The target is an SH3 domain-containing protein from Rotaria: MYSFIVQSLILLLTISATFQADNTVLCFQAAAILKCPSKSCSAIGYVRNEVSYPSDCFVIGKDPGFNSKYYRINLLDGGYGYVNSNYCSGNSYFC

The starting binder is an antibody Fv, numbered sequentially along each chain: VH: QVQLQQSGPRLVRPSQTLSLTCAISGDSTTSRVKLYSWIRQSPSRGLEWLGRTFIKKNLENEYAVSVKSRITVNPDTSRNQFTLQLNSVTPEDTALYYCARIKTPGKGNYFDYWGQGTLVTVSS VL: QSALTQPASVSGSPGQSITISCTGTSSDIGDNDEVTWYQQHPDKAPKVLLYYVNKRPSGVSSRFSGSKSGNTASLTISGLQAEDQADYHCSSLGSNNRWVFGGGTKLTVL

In silico complex, binder last:
Amino acid sequence: MYSFIVQSLILLLTISATFQADNTVLCFQAAAILKCPSKSCSAIGYVRNEVSYPSDCFVIGKDPGFNSKYYRINLLDGGYGYVNSNYCSGNSYFC
Amino acid sequence: QVQLQQSGPRLVRPSQTLSLTCAISGDSTTSRVKLYSWIRQSPSRGLEWLGRTFIKKNLENEYAVSVKSRITVNPDTSRNQFTLQLNSVTPEDTALYYCARIKTPGKGNYFDYWGQGTLVTVSS
Amino acid sequence: QSALTQPASVSGSPGQSITISCTGTSSDIGDNDEVTWYQQHPDKAPKVLLYYVNKRPSGVSSRFSGSKSGNTASLTISGLQAEDQADYHCSSLGSNNRWVFGGGTKLTVL
């Protein structure tokens, strides 16, 4: 009985989330989610090919040689990660 | 077997718009995201990447800085094709134009299938 | 000019090994594993030989190998054959979704 109620509430919460306007990026290649917006930063997770992730904005990182664009990914724990725009795409604003 | 078939005029006058079409056949339809580019080749500049677009998703294109103010690439998912429009051409835009597919294996990216090439001459 | 520097031409005899260099910045080559090599015969589109510095797609001969040291990537062709006579192009994918190419190298097999 509790299992069915919890599963139903989780489904309702996910349906409600999908009806709200969420900003996302679509990743078209597997890639690291970085702790900071630079290719020298450590990986804290990975995005998957053909999967969308929540993202409200992008930043310009400080990679050697030129500016680079990183999408800021909203993590489940409330923090942020960064994925290079070489691997994901979306219509978002500068943070 | 993937094939990229190019079409479009081979002679364009200065100040006009160069327009080319790339039709795609034999590519898998199970993937929701397909990536394609336009690339040109000239004796003076060699191979030059111009821009990237998506088929099956309406996502933001990317363009080379050198042409960004003059280029538009339009995907057409229903016809499985994409076009190149390059405005205000000059003789320096004379080149062999290719369309190509970007393959994204687990690591790495490369152009695995290319069109046959279209030599476009910009001349009065 | 080209963002990546290649020698304009190289030559070798059948059976020999040759190496073609591709030099760029740390951003384009040194700290970048998105390095690709293409072979182009006359009147043909380029064909990929190597990607991700040294990976071979299915159907590419093991005679083609790649490496990178510092800001220079290298394509090595062992056991040269007459059919290897072609133009060779290197490229890299920059962090802003931008491909850059070398000027190309003409290989002559003597």

The structures and binding effects described here, however plausible, are computed rather than measured.

## Heavy L35E

What happens if heavy L35E puts a charge into CDR-H1? Predicted binding is reduced. Heavy Leu35 rests against the target's Phe28, whereas the glutamate candidate cannot be placed reliably. A carboxylate is probably a poor partner for that nonpolar ring.

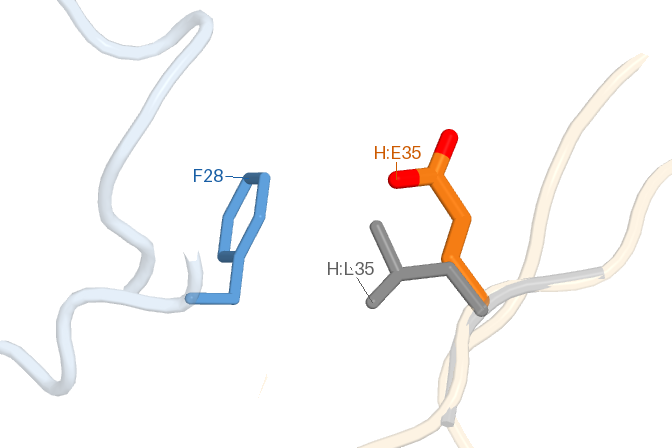
Heavy L35E is overlaid on the earlier pose near target Phe28, with the old side chain gray, the new one orange and the target blue. Throughout, dashed lines are the polar contacts of just the one model drawn; the description keeps to bonds found in a majority of the models.

## Heavy N109T

Does heavy N109T, in CDR-H3, make a difference? The candidate ranks about the same and is not kept. Threonine, like asparagine, hydrogen-bonds to the target's Gln29. New contacts elsewhere, with target Phe28 and Ser68, bring no evident benefit.

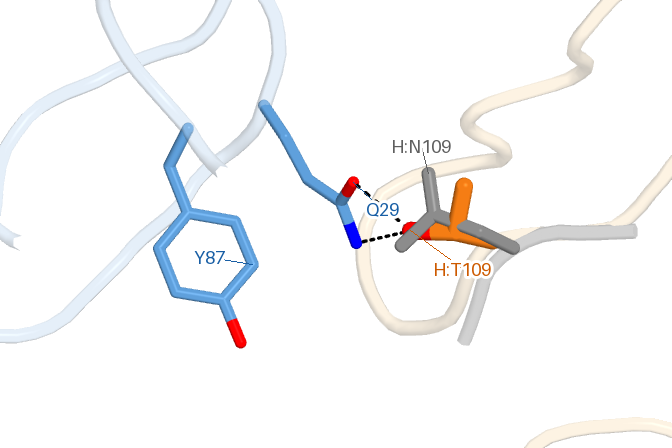
Heavy N109T is shown with target Gln29 and Tyr87.

## Heavy K57V

What about heavy K57V in CDR-H2? Predicted binding is essentially unchanged, so lysine stays. Both side chains lie against the target's Leu26, suggesting that this contact uses the lysine's hydrocarbon portion more than its charge.

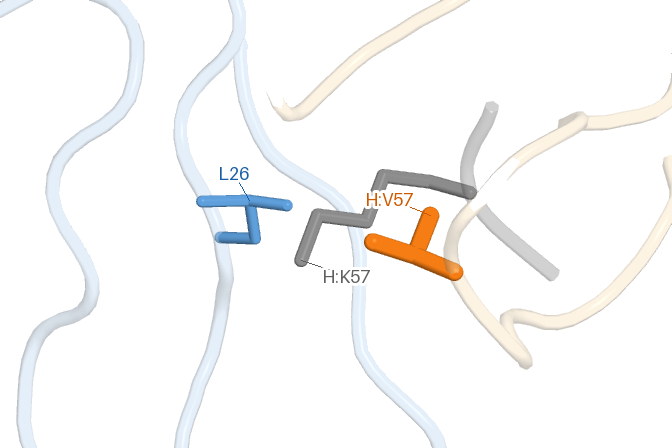
Heavy K57V appears beside target Leu26.

## Heavy L59Y/light N97Q

How does heavy L59Y/light N97Q fare? It ranks lower. Heavy Leu59, in CDR-H2, touches the target's Leu26 and Ser89, while light Asn97, in CDR-L3, hydrogen-bonds to target Ser85 and Asn86. Either larger replacement might spoil a close fit, but the new pose is uncertain and the effects cannot be separated.

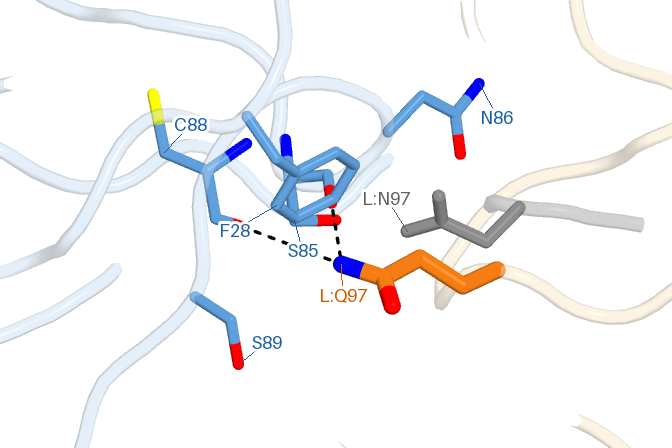
Light N97Q is shown with target Phe28, Ser85, Asn86 and Ser89.

## Heavy L35Y

Would an aromatic ring, through heavy L35Y, suit CDR-H1? This candidate is expected to be a weaker binder. Leucine's contact with target Phe28 gives way to an unreliable pose. Since glutamate also ranks lower, the position may need both modest size and nonpolar character.

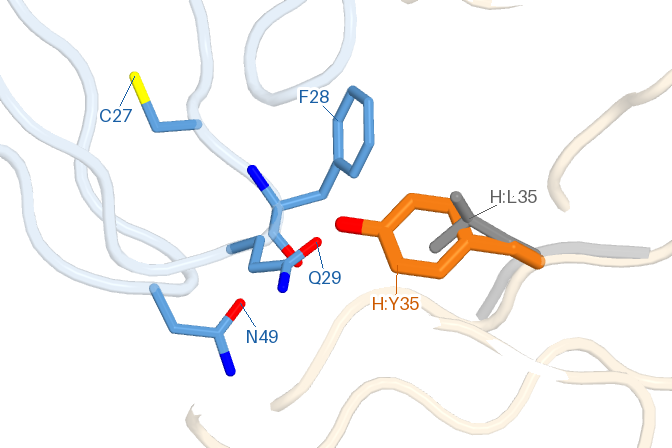
Heavy L35Y is laid onto the earlier pose near target Cys27, Phe28, Gln29 and Asn49.

## Heavy L59S

What if heavy L59S makes a CDR-H2 side chain small and polar? Computed binding goes down. No dependable pose emerges, but serine is plausibly too short to cover the target's Leu26 and Ser89 as leucine does.

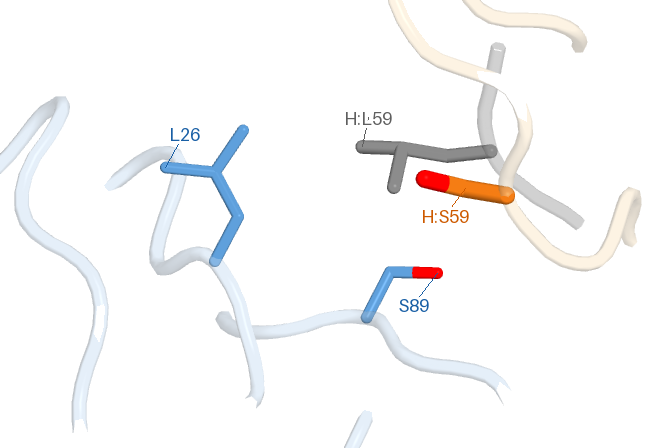
Heavy L59S is overlaid on the earlier pose beside target Leu26 and Ser89.

## Light N97D

Can light N97D exchange an amide for an acid of similar shape? The candidate ranks lower, and its placement is uncertain. Asparagine hydrogen-bonds to target Ser85 and nestles against Asn86. Aspartate's side chain cannot donate a hydrogen bond and is costlier to remove from water, either of which could matter.

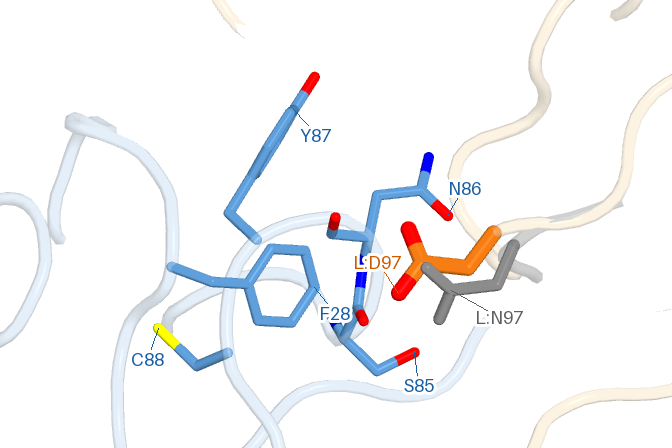
Light N97D is superimposed on the earlier pose near target Ser85, Asn86 and Tyr87.

## Light L93V

How much does light L93V, a small trim in CDR-L3, matter? Predicted binding is reduced, leaving the start as the best design so far. Light Leu93 leans on the target's Asn86. Valine may not reach it, though the model is too uncertain to tell.

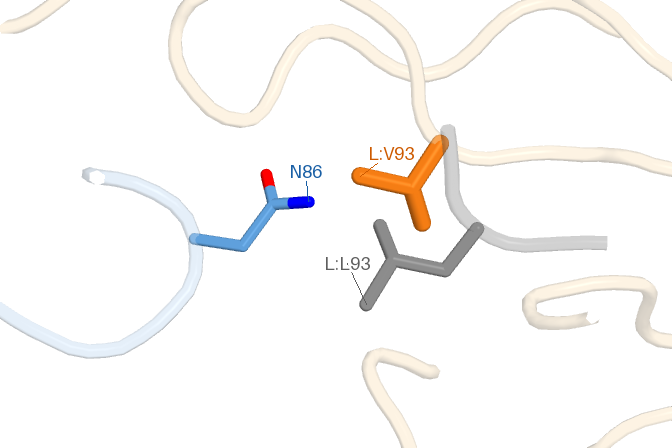
Light L93V appears with target Asn86.

## Heavy R32Q/light S95Y

What comes of heavy R32Q/light S95Y? Predicted binding is improved, and both edits are carried forward. In CDR-L3, light Ser95 only grazes the target, whereas tyrosine lies against target Lys39, Phe66, Ser68 and Asn84, with backbone hydrogen bonds to Lys69 and Asn84. In CDR-H1, heavy Gln32 keeps its backbone bond to target Glu50 but lacks arginine's bond to that residue's backbone. Heavy Pro105 also gains a backbone bond to target Gln29. The ring filling unused space is an attractive explanation, but neither edit is tested alone.

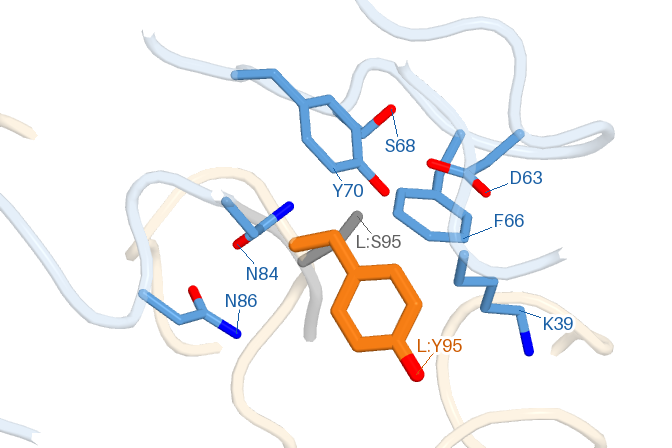
Light S95Y is shown among target Lys39, Phe66, Ser68 and Asn84.

## Heavy G106T

What does heavy G106T do in CDR-H3? Computed binding goes up sharply, making this the best design so far. The contacts do not explain it. Glycine merely brushes target Gln29, and threonine only brushes Gln29 and Ala30. Meanwhile heavy Leu59 loses target Leu26, and light Tyr95 loses target Ser68 and Lys69. Threonine might steady the loop by restricting its backbone, but that is conjecture.

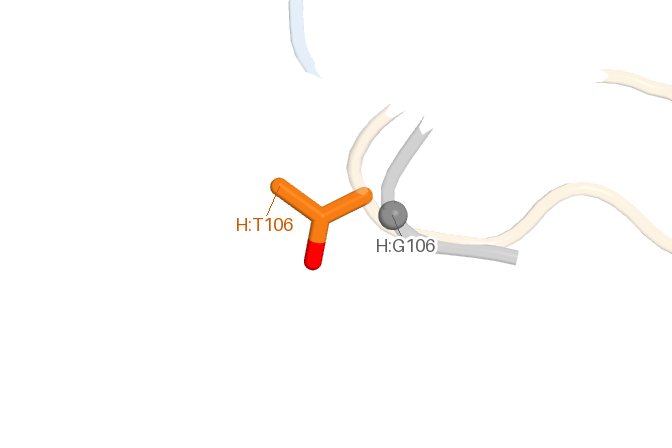
Heavy G106T is shown with no target residue close enough to draw.

## Heavy L59I

Is heavy L59I, a swap between isomers, tolerated? The candidate ranks far lower. Leucine still touches the target's Ser89, while isoleucine yields no trustworthy pose. Taken with serine and, less directly, tyrosine, this suggests that leucine's particular shape matters.

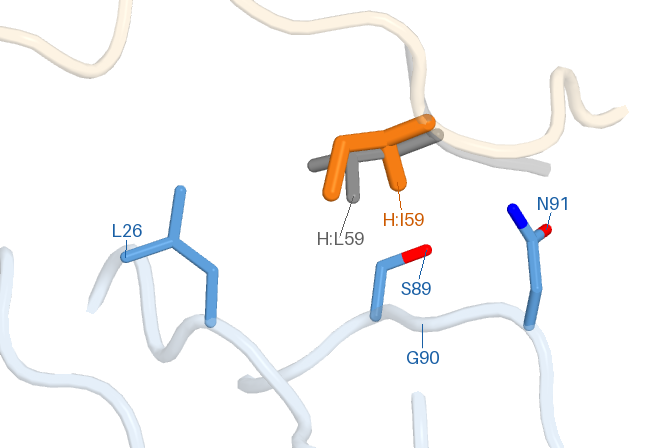
Heavy L59I appears with target Leu26, Ser89, Gly90 and Asn91.

## Heavy Q32R/light N96Q

Where does heavy Q32R/light N96Q land? It is expected to be a much weaker binder. Heavy Arg32 keeps glutamine's contacts with target Glu50 and adds a hydrogen bond to Ser52. Light Gln96, in CDR-L3, presses along target Phe66 to Lys69 and forms hydrogen bonds where asparagine made little contact. However, light Tyr95 and Asn97 lose their bonds to target Asn84 and Ser85, respectively, and light Ser27 loses target Gly65. The new contacts may displace more valuable ones, though neither edit can be blamed alone.

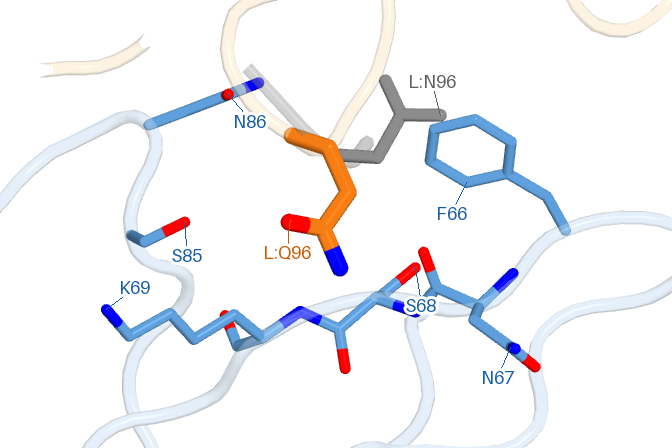
Light N96Q is shown with target Phe66, Asn67, Ser68, Lys69 and Asn86.

## Heavy N109Q

What follows when heavy N109Q lengthens an amide? The candidate ranks higher and becomes the best design so far. Glutamine keeps the hydrogen bond to target Gln29 and adds one to the backbone of target Asn86. Neither asparagine nor threonine makes that link, so reach probably helps. Elsewhere, heavy Glu62 gains a salt bridge with target Lys69, and light Ser27 loses contact with target Gly65.

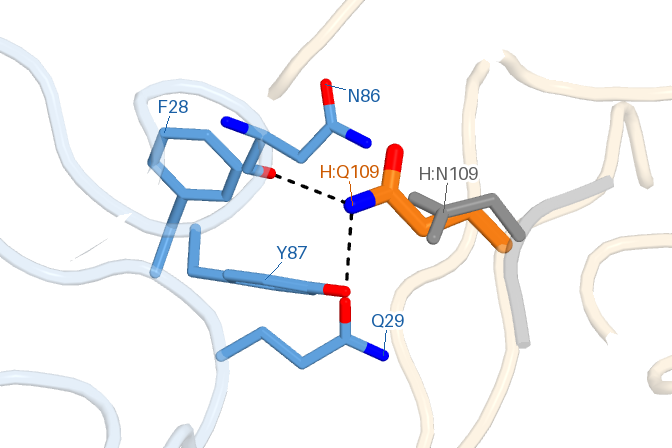
Heavy N109Q appears among target Phe28, Gln29, Asn86 and Tyr87.

## Heavy P105H

How does CDR-H3 respond to heavy P105H? Predicted binding is greatly reduced. Histidine retains proline's backbone hydrogen bond to target Gln29, but neighboring heavy Thr104 no longer rests against that residue. Proline's rigid ring may hold the loop in shape.

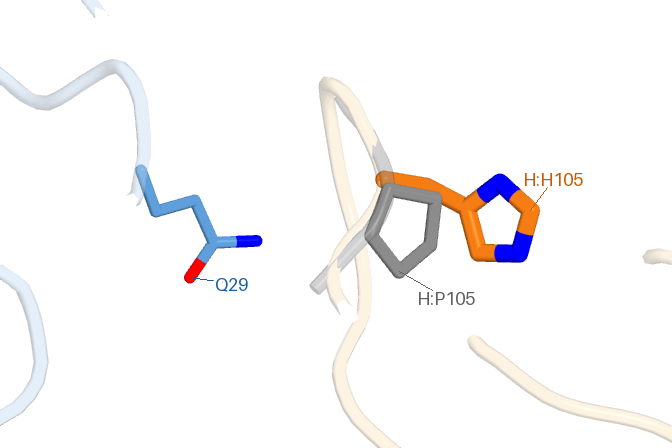
Heavy P105H is shown beside target Gln29.

## Heavy P105I/G108S

And what of heavy P105I/G108S in the same loop? Computed binding goes down. Both positions keep their backbone bonds to target Gln29, so the contacts offer no explanation. Replacing either proline or glycine could alter the loop's preferred shape.

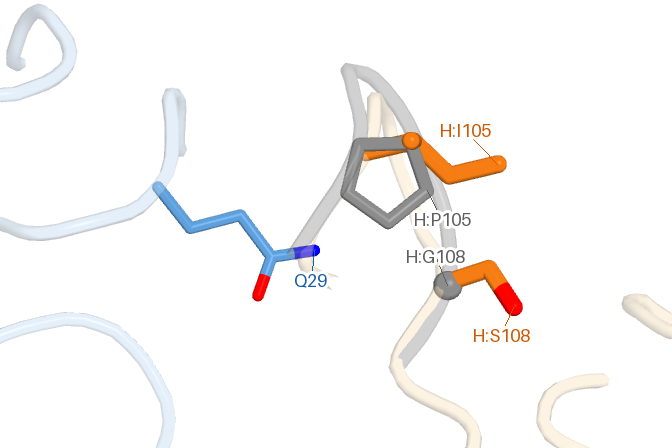
Heavy P105I/G108S appears with target Gln29.

## Heavy G108V

Is there room for heavy G108V? This candidate ranks far lower. The backbone bond to target Gln29 survives, but the salt bridge between heavy Glu62 and target Lys69 disappears. Glycine may allow a turn or close approach that branched valine hinders.

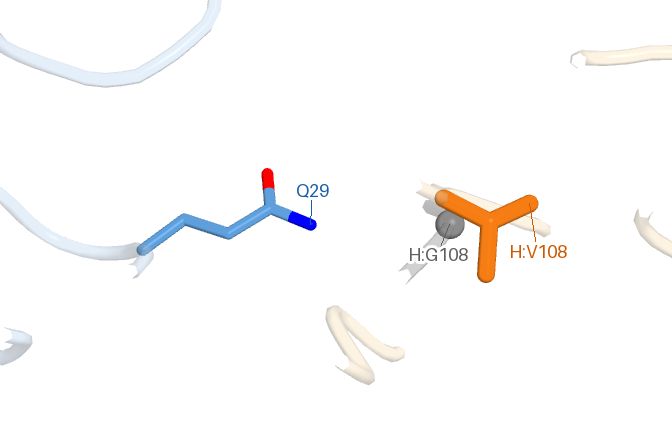
Heavy G108V is shown near target Gln29.

## Heavy Q32K

Does heavy Q32K, adding a positive charge, shift the ranking? Predicted binding stays about level, and glutamine is retained. Lysine keeps the hydrogen bonds and packing with target Glu50 but loses contact with Leu26. Despite the opposite charges, no salt bridge appears.

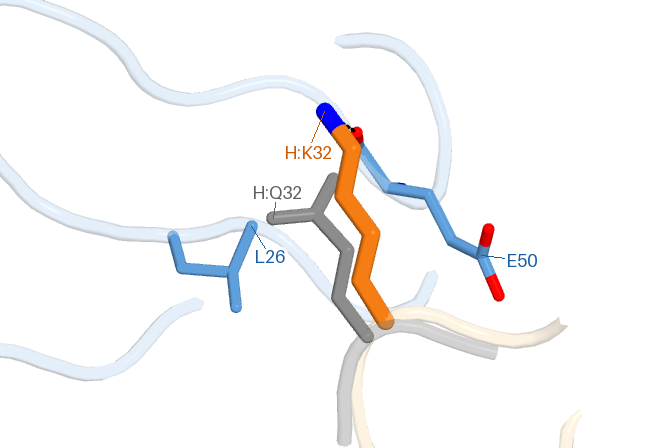
Heavy Q32K appears with target Leu26 and Glu50.

## The resulting design

The best design overall carries heavy R32Q/G106T/N109Q and light S95Y. It ranks far higher than the start, and its interface is confidently predicted.

Its sequence is: VH: QVQLQQSGPRLVRPSQTLSLTCAISGDSTTSQVKLYSWIRQSPSRGLEWLGRTFIKKNLENEYAVSVKSRITVNPDTSRNQFTLQLNSVTPEDTALYYCARIKTPTKGQYFDYWGQGTLVTVSS VL: QSALTQPASVSGSPGQSITISCTGTSSDIGDNDEVTWYQQHPDKAPKVLLYYVNKRPSGVSSRFSGSKSGNTASLTISGLQAEDQADYHCSSLGYNNRWVFGGGTKLTVL

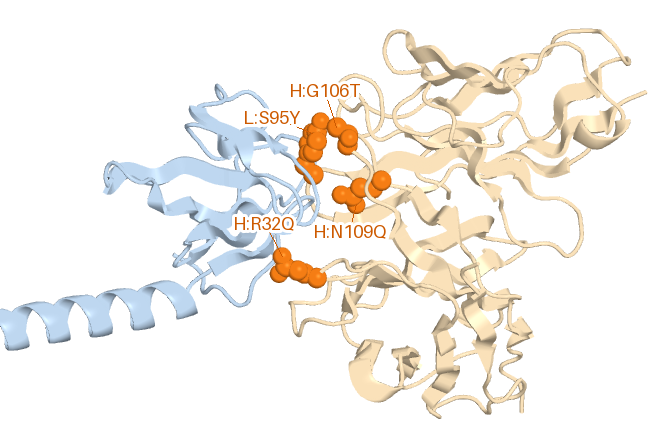
The whole complex shows the target in pale blue and the binder in pale orange, with side chains that differ from the start as orange spheres.

What, then, does this target want? Around its Leu26, Phe28 and Ser89, the predictions favor closely fitting nonpolar side chains: heavy Val33, Phe54 and especially Leu35 and Leu59. At target Gln29, they favor a heavy loop with Pro105, Thr106 and Gly108, followed by a Gln109 long enough to reach target Asn86. Around the target's Asn84 to Asn86, they favor light Leu93, the neutral amide of light Asn97, and probably the ring of light Tyr95, which also meets target Phe66. Acidic heavy Glu60 and Glu62 pair with target Lys69.

Heavy positions 32 and 57 allow some latitude. Elsewhere, the predictions favor leaving the interface leucines intact, keeping negative charge off light position 97, preserving heavy Pro105 and Gly108, and avoiding new contacts that come at the cost of existing hydrogen bonds.